The target was a plasmid stabilization protein from Actinomycetes, or possibly one domain of it, with the sequence: MSYSVLFRHNAERDAERAQDWYSLHAPEQVDRFTDDLAATITSIRQSPYAFRVLRRDARRAALRIFPYLVWYRIHDELQVIEVLAVVHQRQEHERLQSHLD

The starting design was a 79-residue minibinder: SKKRAKKIFKKIKKDIEEEGNDYIIYPENEKDEEIVEKALEAFENGDLEKLKELLNSEDISESARLLVMMMYEVLKKKQ

The predicted pose of the binder on its target:
Amino acid sequence: MSYSVLFRHNAERDAERAQDWYSLHAPEQVDRFTDDLAATITSIRQSPYAFRVLRRDARRAALRIFPYLVWYRIHDELQVIEVLAVVHQRQEHERLQSHLD
Amino acid sequence: SKKRAKKIFKKIKKDIEEEGNDYIIYPENEKDEEIVEKALEAFENGDLEKLKELLNSEDISESARLLVMMMYEVLKKKQ
């Protein structure tokens, strides 16, 4: 049985901002981005331990096509994947914290 | 922009639910985020009474309530 998913508020906002960026700059890519993110979530749910632990118990999975990363945590007893952030590769550590560029 | 943002989460939810799992979305408001954070802490600490208290929170969304209920049931079985 695969995992249920819990999206943190900031992670939902991250995904919305990524979608907004593609809607403005490359609208033909929006559906592909959506599919890539959804497939990445499925991959995490099916093999949650396949991705390296980077910091404490947080893990990172890269989208297949788009330059975004999904940060997540595993709650094994609950069978829940907690999605912590959806960030662009170039802006992983600073841009999302400050929202200022 | 809001229409397209809802499309992304609608698809993710559909995929998860087709596999028979729950998609749990929060926060629908700031209160839900606070409740779920407290519930996760209570679960890690084995605090069944705190989880029961959180289930009775005012203005808790249906999805947040389902998540806290799941935590409560899992912890209850362990005790």
């Amino acid at each position: 049985m695969s995992y249920s998913v819990l999206f943190r508020h900031n992670a939902e906002r991250d995904a919305e901002r990524a979608q907004d960026w593609y809607s403005l700059h490359a609208p033909e890519q929006v559906d592909r981005f959506t599919d890539d993110l959804a497939a990445t979530i499925t991959s995490i749910r099916q093999s949650p331990y396949a991705f390296r632990v980077l910091r404490r118990d947080a893990r990172r999975a890269a989208l297949r096509i788009f330059p975004y990363l999904v940060w997540y945590r595993i709650h094994d007893e609950l069978q829940v994947i907690e999605v912590l952030a959806v960030v662009h590769q170039r802006q992983e550590h600073e841009r999302l914290q400050s929202h200022l560029d | 922009s809001k229409k397209r943002a809802k499309k992304i989460f609608k698809k993710i939810k559909k995929d998860i639910e087709e596999e028979g799992n729950d998609y749990i979305i929060y926060p629908e408001n700031e209160k839900d985020e606070e409740i779920v954070e407290k519930a996760l802490e209570a679960f890690e600490n084995g605090d069944l009474e705190k989880l029961k208290e959180l289930l009775n929170s005012e203005d808790i969304s249906e999805s947040a309530r389902l998540l806290v209920m799941m935590m409560y049931e899992v912890l209850k079985k362990k005790q």

The site spanned both helices and strands of the target. The binder's first helix lay across a largely nonpolar surface that included target Phe7, Leu37, Ala38 and Ile41, while a short binder strand paired with the backbone of target Val5 and Phe7. The binder's second and fourth helices reached target Arg8, Leu6 and Leu78.

All structures and changes in binding were computational predictions, unconfirmed by measurement. Each round mutated the binder and compared the result with the baseline, the best design up to that point.

## Round 1: position 19

Glu19→Leu was predicted to weaken binding. At the end of the binder's first helix, the glutamate had formed a salt bridge with target Arg45 and a hydrogen bond with target Ser2. Leucine can do neither, which may explain the result, although the variant's placement was too uncertain to assign new contacts.

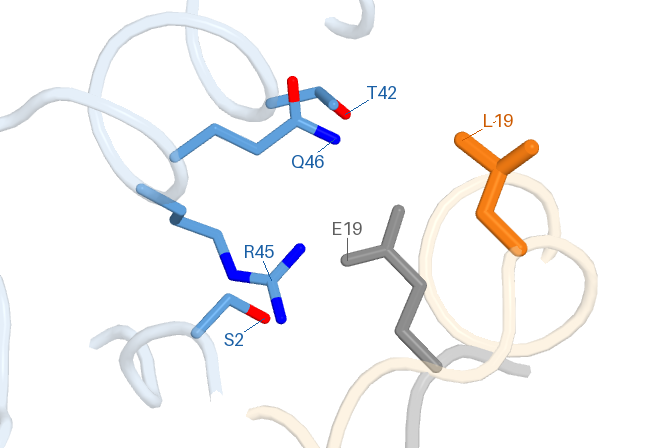
Glu19→Leu overlaid on the earlier pose near target Ser2 and Arg45, with the old side chain gray, the new one orange and target residues blue. Each close-up shows one of several predicted models, with close polar atoms joined by dashes; the text follows the consensus of the predictions, so the two can differ.

## Round 2: positions 5 and 21

Ala5→Ser + Asn21→Gln left predicted binding about the same. Both positions lay in loops. Ala5 had rested on target Glu16 and made a backbone hydrogen bond to target Gln19, whereas serine only grazed the surface. The longer Gln21 hydrogen-bonded to target Arg45 in place of target Ser2, apparently trading one polar contact for another. The baseline stood.

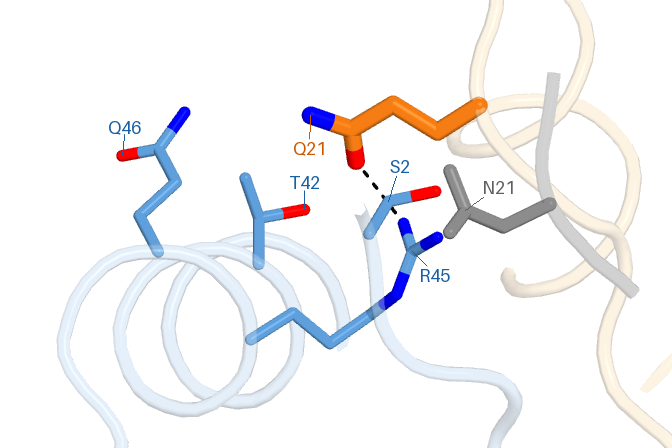
Asn21→Gln near target Ser2 and Arg45, with the old binder overlaid on the new pose.

## Round 3: position 29

Asn29→Thr came out ahead in the prediction and became the baseline. Neither side chain at this loop position made steady contact with the target, so any effect was probably indirect, perhaps through the loop's shape. Elsewhere, binder Asp22 took over the hydrogen bond to target Ser2 from Asn21, and the backbone of binder Lys2 bonded to target Glu16.

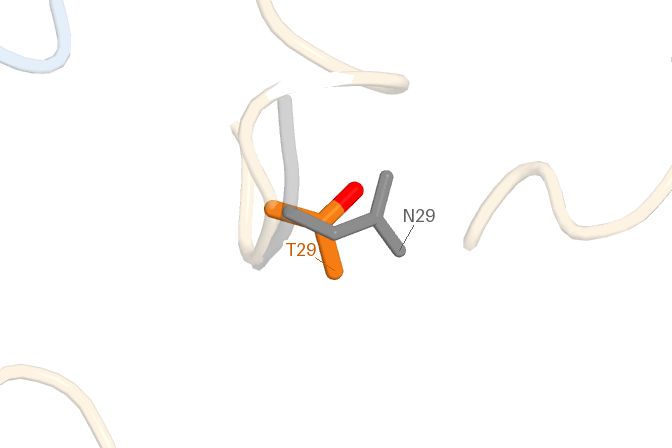
Asn29→Thr, with no target residue near enough to be drawn.

## Round 4: positions 24 and 43

With Ile24→Val + Phe43→Gln, the modelled interface deteriorated sharply. Ile24, in the binder's strand, had packed against target Phe7, and Phe43, in the second helix, against target Glu77 and Leu78. Both replacements offered less nonpolar surface, a plausible cause, but their effects could not be separated and no reliable pose emerged.

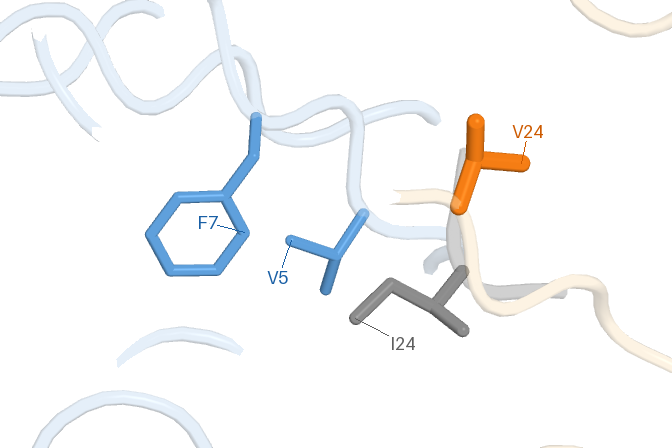
Ile24→Val overlaid on the earlier pose beside target Val5 and Phe7.

## Round 5: positions 2 and 24

Lys2→Glu + Ile24→Glu was predicted to bind far worse. The variant could not be placed with confidence. Lys2 had bonded to target Glu16 through its backbone, so glutamate there risked bringing like charges together. At position 24, a carboxylate replaced a hydrocarbon that had covered target Phe7, and burying a charge is costly. Either mutation could have been responsible.

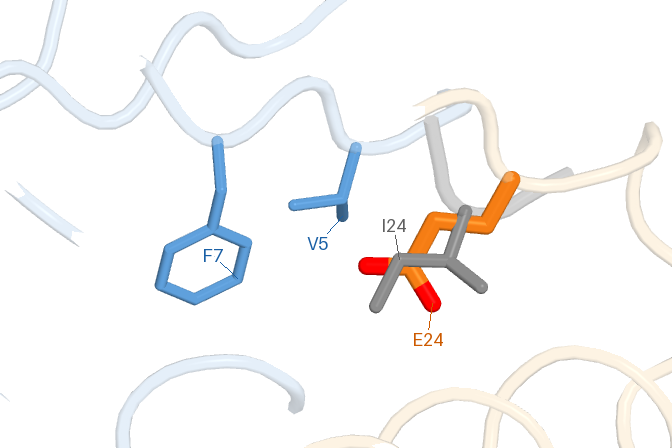
Ile24→Glu beside target Val5 and Phe7.

## Round 6: position 27

Pro27→Ala was expected to hurt. The proline, in the loop after the binder's strand, had only brushed target Leu6, Phe7 and their neighbors. Alanine, which has the backbone NH that proline lacks, formed a backbone hydrogen bond with target Phe7, but binder Asp22 lost its bond to target Ser2. The proline ring's shape and rigidity may have been worth more than the new bond.

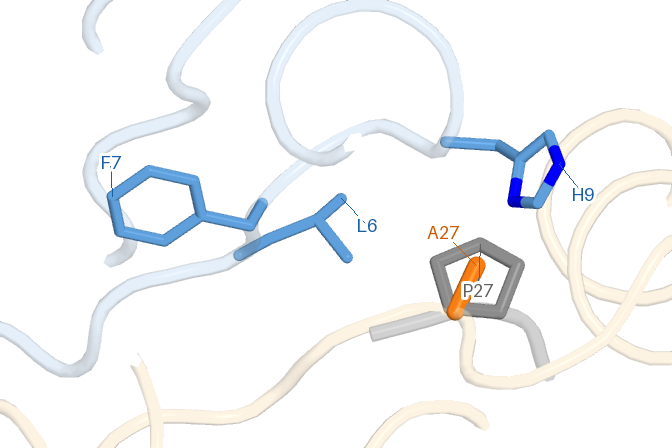
Pro27→Ala beside target Leu6, Phe7 and His9.

## Round 7: position 40

Leu40→Phe was predicted to strengthen binding and was carried forward alongside Thr29. From the binder's second helix, leucine had scarcely reached target Leu6, His75 and Glu82, whereas phenylalanine packed against them. The broad, flat ring probably filled space that the smaller side chain left open. The backbone of binder Ser1 also gained a hydrogen bond to target Asp20.

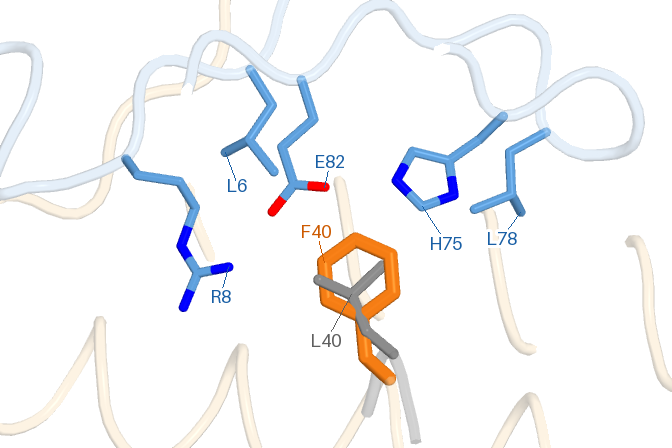
Leu40→Phe among target Leu6, Arg8, His75, Leu78 and Glu82.

## Round 8: position 33

Glu33→Asp came out behind in the prediction. Like glutamate, aspartate at this second-helix position formed a salt bridge with target Arg8 and a hydrogen bond to the backbone of target His9, so the local contacts did not explain the result. Keeping them with a shorter side chain may have shifted the binder, whose Ser1 and Arg4 lost hydrogen bonds to the target.

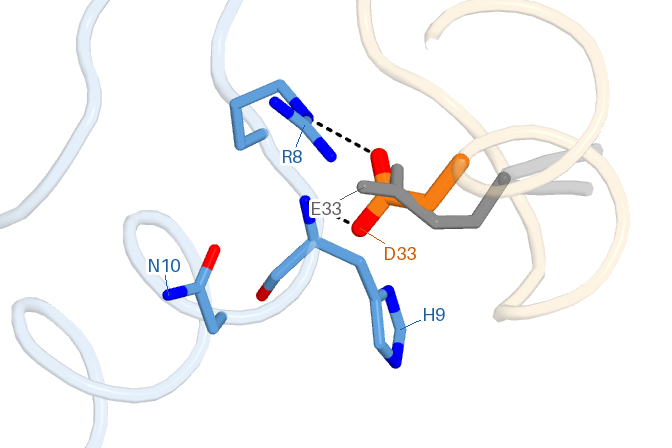
Glu33→Asp near target Arg8, His9 and Asn10.

## Round 9: positions 19 and 27

Glu19→His + Pro27→Leu was predicted to bind worse. Histidine gave up the salt bridge to target Arg45 and found no steady partner. Leucine packed on target Leu6, as proline did in this baseline, but would constrain the loop less. Both positions had fared worse when mutated alone, so either could have contributed.

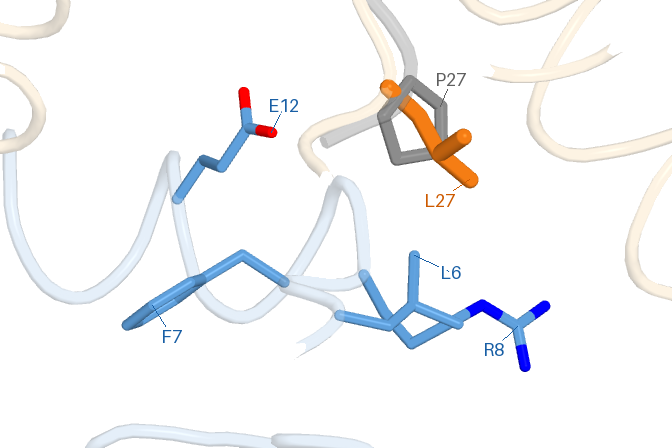
Pro27→Leu near target Leu6, Phe7, Arg8 and Glu12.

## Round 10: position 11

Lys11→Tyr was expected to hurt considerably. From the first helix, lysine had lain across target Thr34 and Ala38, while tyrosine touched only Thr34. Binder Asp15 also came close to the like charge of target Asp35, and hydrogen bonds near the binder's N terminus disappeared. A slim, flexible, positive side chain seemed to suit this spot better than a rigid ring.

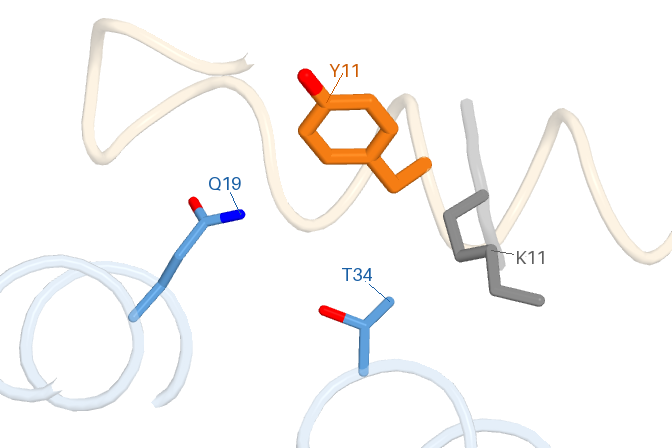
Lys11→Tyr near target Gln19 and Thr34, with the old binder overlaid on the new pose.

## Round 11: positions 8 and 29

Ile8→Tyr + Thr29→Ser fell far behind in the prediction. Ile8, in the first helix, had nestled among target Ala15, Gln19, Thr34 and Leu37. Tyrosine kept Gln19 but otherwise met target Val30, as though too large for the original recess. Ser29 lost only a faint touch on target His9, making position 8 the likelier cause, though round 3 had shown that position 29 could matter without contact.

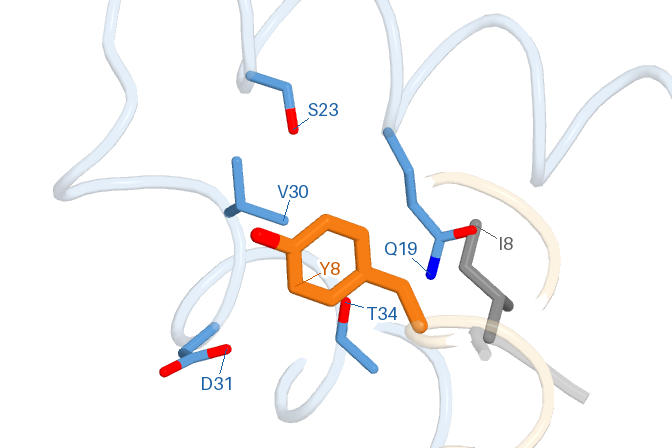
Ile8→Tyr near target Gln19, Val30 and Thr34, with the old binder overlaid on the new pose.

## Round 12: positions 1 and 9

The modelled interface deteriorated greatly with Ser1→His + Phe9→Trp. At the binder's N terminus, histidine lost the backbone hydrogen bond to target Asp20. In the first helix, tryptophan kept phenylalanine's contacts with target Phe7 and Glu12 and added target Ala15, yet binder Lys2, Ala5 and Lys11 all lost contacts. The larger ring may have displaced the helix, but it was never tested alone.

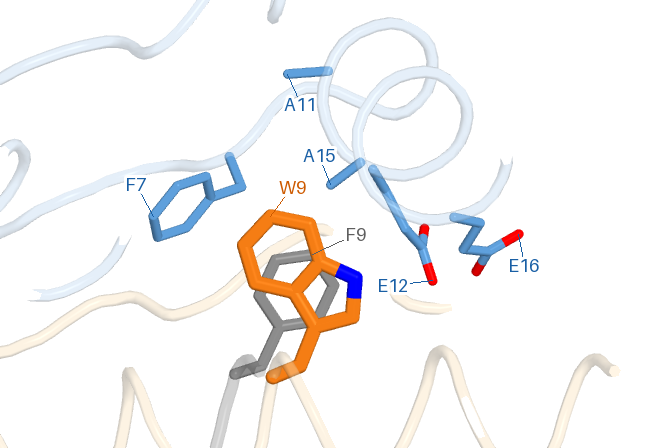
Phe9→Trp near target Phe7, Glu12 and Ala15.

## Round 13: position 8

Ile8→Ser was predicted to weaken binding severely. The small, polar serine touched only target Thr34, abandoning target Ala15, Gln19 and Leu37, and nearby binder Ile12 came away from target Phe7. Together with round 11, this suggested that the recess suited a medium-sized hydrophobic side chain that helped seat the whole helix.

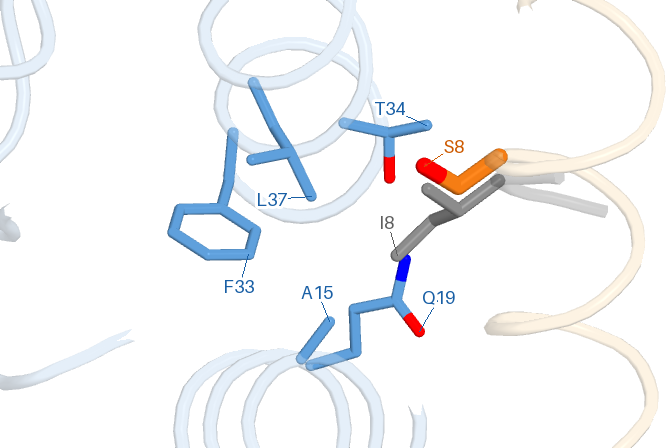
Ile8→Ser among target Ala15, Gln19, Thr34 and Leu37.

## Round 14: positions 4 and 15

Arg4→Tyr + Asp15→Ser came out behind in the prediction. In the N-terminal loop, arginine had packed on target Gln19 and hydrogen-bonded to target Ser23, while tyrosine made only glancing contact. Position 15, in the first helix, hardly met the target in either form. The loss of arginine's flexible polar reach was the more visible change, though not a proven cause.

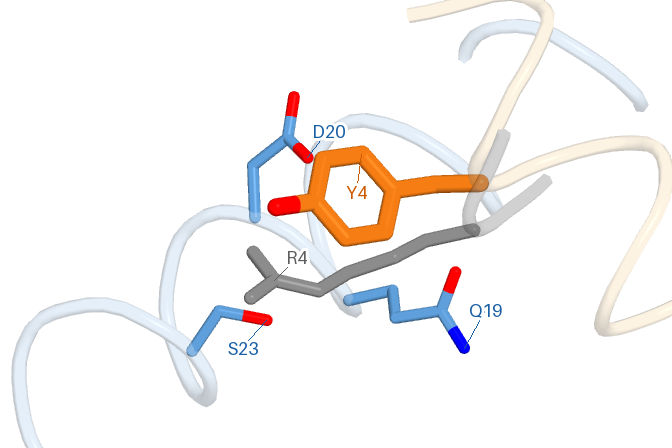
Arg4→Tyr near target Gln19, Asp20 and Ser23.

## Round 15: positions 4 and 40

Arg4→Ile + Phe40→Trp was predicted to bind worse. Isoleucine retained the packing on target Gln19, but its side chain could not bond to target Ser23. Tryptophan stayed on target Leu6 and His75 while exchanging target Glu82 for Leu78, and binder Pro27 and Glu33 lost contacts nearby. The bulkier ring may have crowded this region, although the two mutations could not be judged separately.

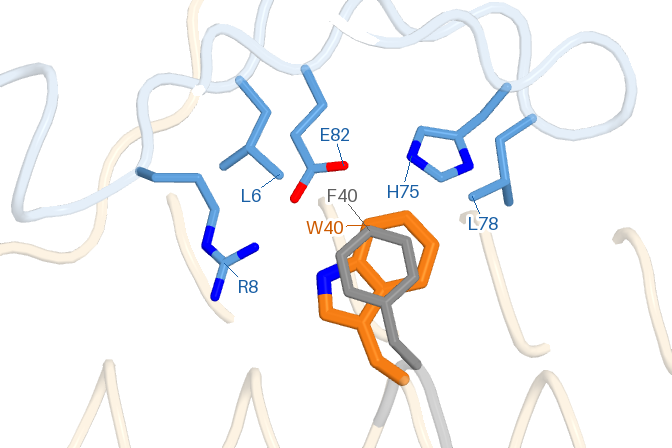
Phe40→Trp among target Leu6, His75, Leu78 and Glu82.

## Round 16: position 30

Glu30→Ala made no appreciable difference to predicted binding, and the baseline was kept. This glutamate, at the start of the second helix, had only skimmed target His9, and alanine made no steady contact. The side chain appeared to contribute little to the interface.

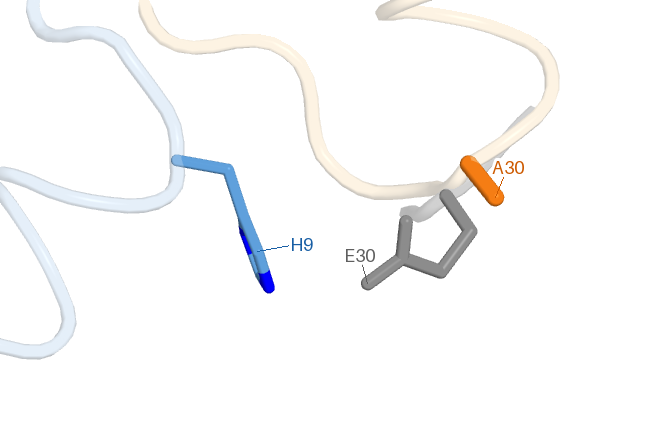
Glu30→Ala near target His9.

## Round 17: positions 26 and 37

With Tyr26→Leu + Glu37→Asp, the modelled interface improved, and both mutations joined the baseline. Just past the binder's strand, tyrosine had only grazed target Phe7 and Glu12, whereas the more compact leucine packed against them. In the second helix, Asp37 preserved the salt bridge with target Arg8. Closer nonpolar packing was a plausible source of the gain, though neither mutation was isolated. The gain came despite the loss of hydrogen bonds from binder Lys2 and Arg4.

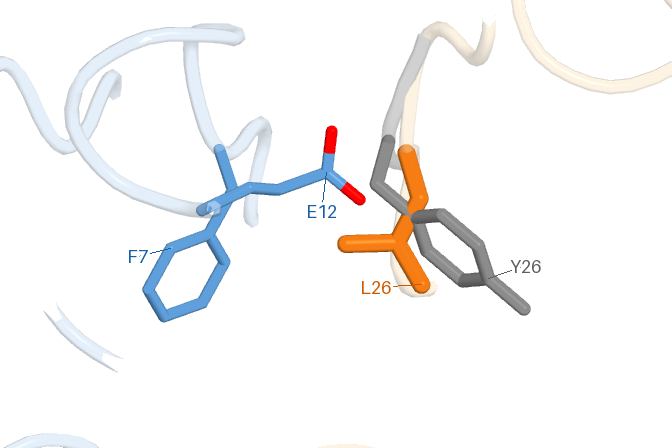
Tyr26→Leu beside target Phe7 and Glu12.

## Round 18: position 40

Phe40→Leu was predicted to bind much worse. With the original leucine restored, the packing against target Leu6, His75 and Glu82 dwindled to marginal contact at most. This reversal of round 7, in a changed background, supported the inference that the phenylalanine ring filled a gap at the interface.

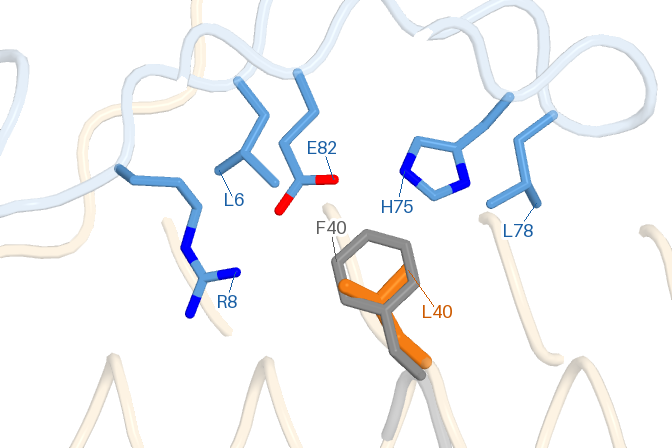
Phe40→Leu among target Leu6, His75, Leu78 and Glu82.

## The final design and its site

The best design was that of round 17, carrying Tyr26→Leu + Asn29→Thr + Glu37→Asp + Leu40→Phe. It was predicted to bind far better than the starting design, with a confidently modelled interface.

Its sequence was: SKKRAKKIFKKIKKDIEEEGNDYIILPETEKDEEIVDKAFEAFENGDLEKLKELLNSEDISESARLLVMMMYEVLKKKQ

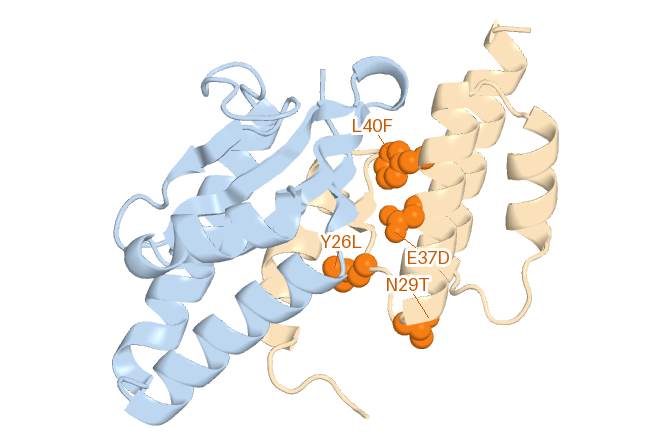
The final complex, with the target pale blue, the binder pale orange and side chains that differ from the start shown as orange spheres.

The predictions favored well-fitted hydrophobic side chains on either side of a paired strand, in which binder Tyr23 and Ile25 now bonded to the target's backbone. On one side, binder Ile8 filled the recess by target Thr34 and Leu37, while binder Phe9, Ile12, Ile24 and Leu26 surrounded target Phe7. On the other, binder Phe40 covered target Leu6 and His75, and binder Phe43 lay on target Leu78. The clearest single-mutation evidence was for isoleucine over serine at position 8 and phenylalanine over leucine at 40.

Around this core, the predictions favored acidic side chains facing the target's arginines: binder Glu19 at Arg45, and binder Glu33 and Asp37 at Arg8, with the longer glutamate preferred at 33. They also favored a flexible lysine at binder position 11, and proline at 27 and threonine at 29 in the loop.

The changes to avoid, by these predictions, were removing the charge at position 19, shrinking the side chain at 8 or 40, and placing tyrosine at 11. Larger rings at 8, 9 and 40, and replacements at 4, 24 and 43, were also disfavored, though only in paired mutations. Throughout, matching a side chain to the available space seemed to count for more than simply adding bulk.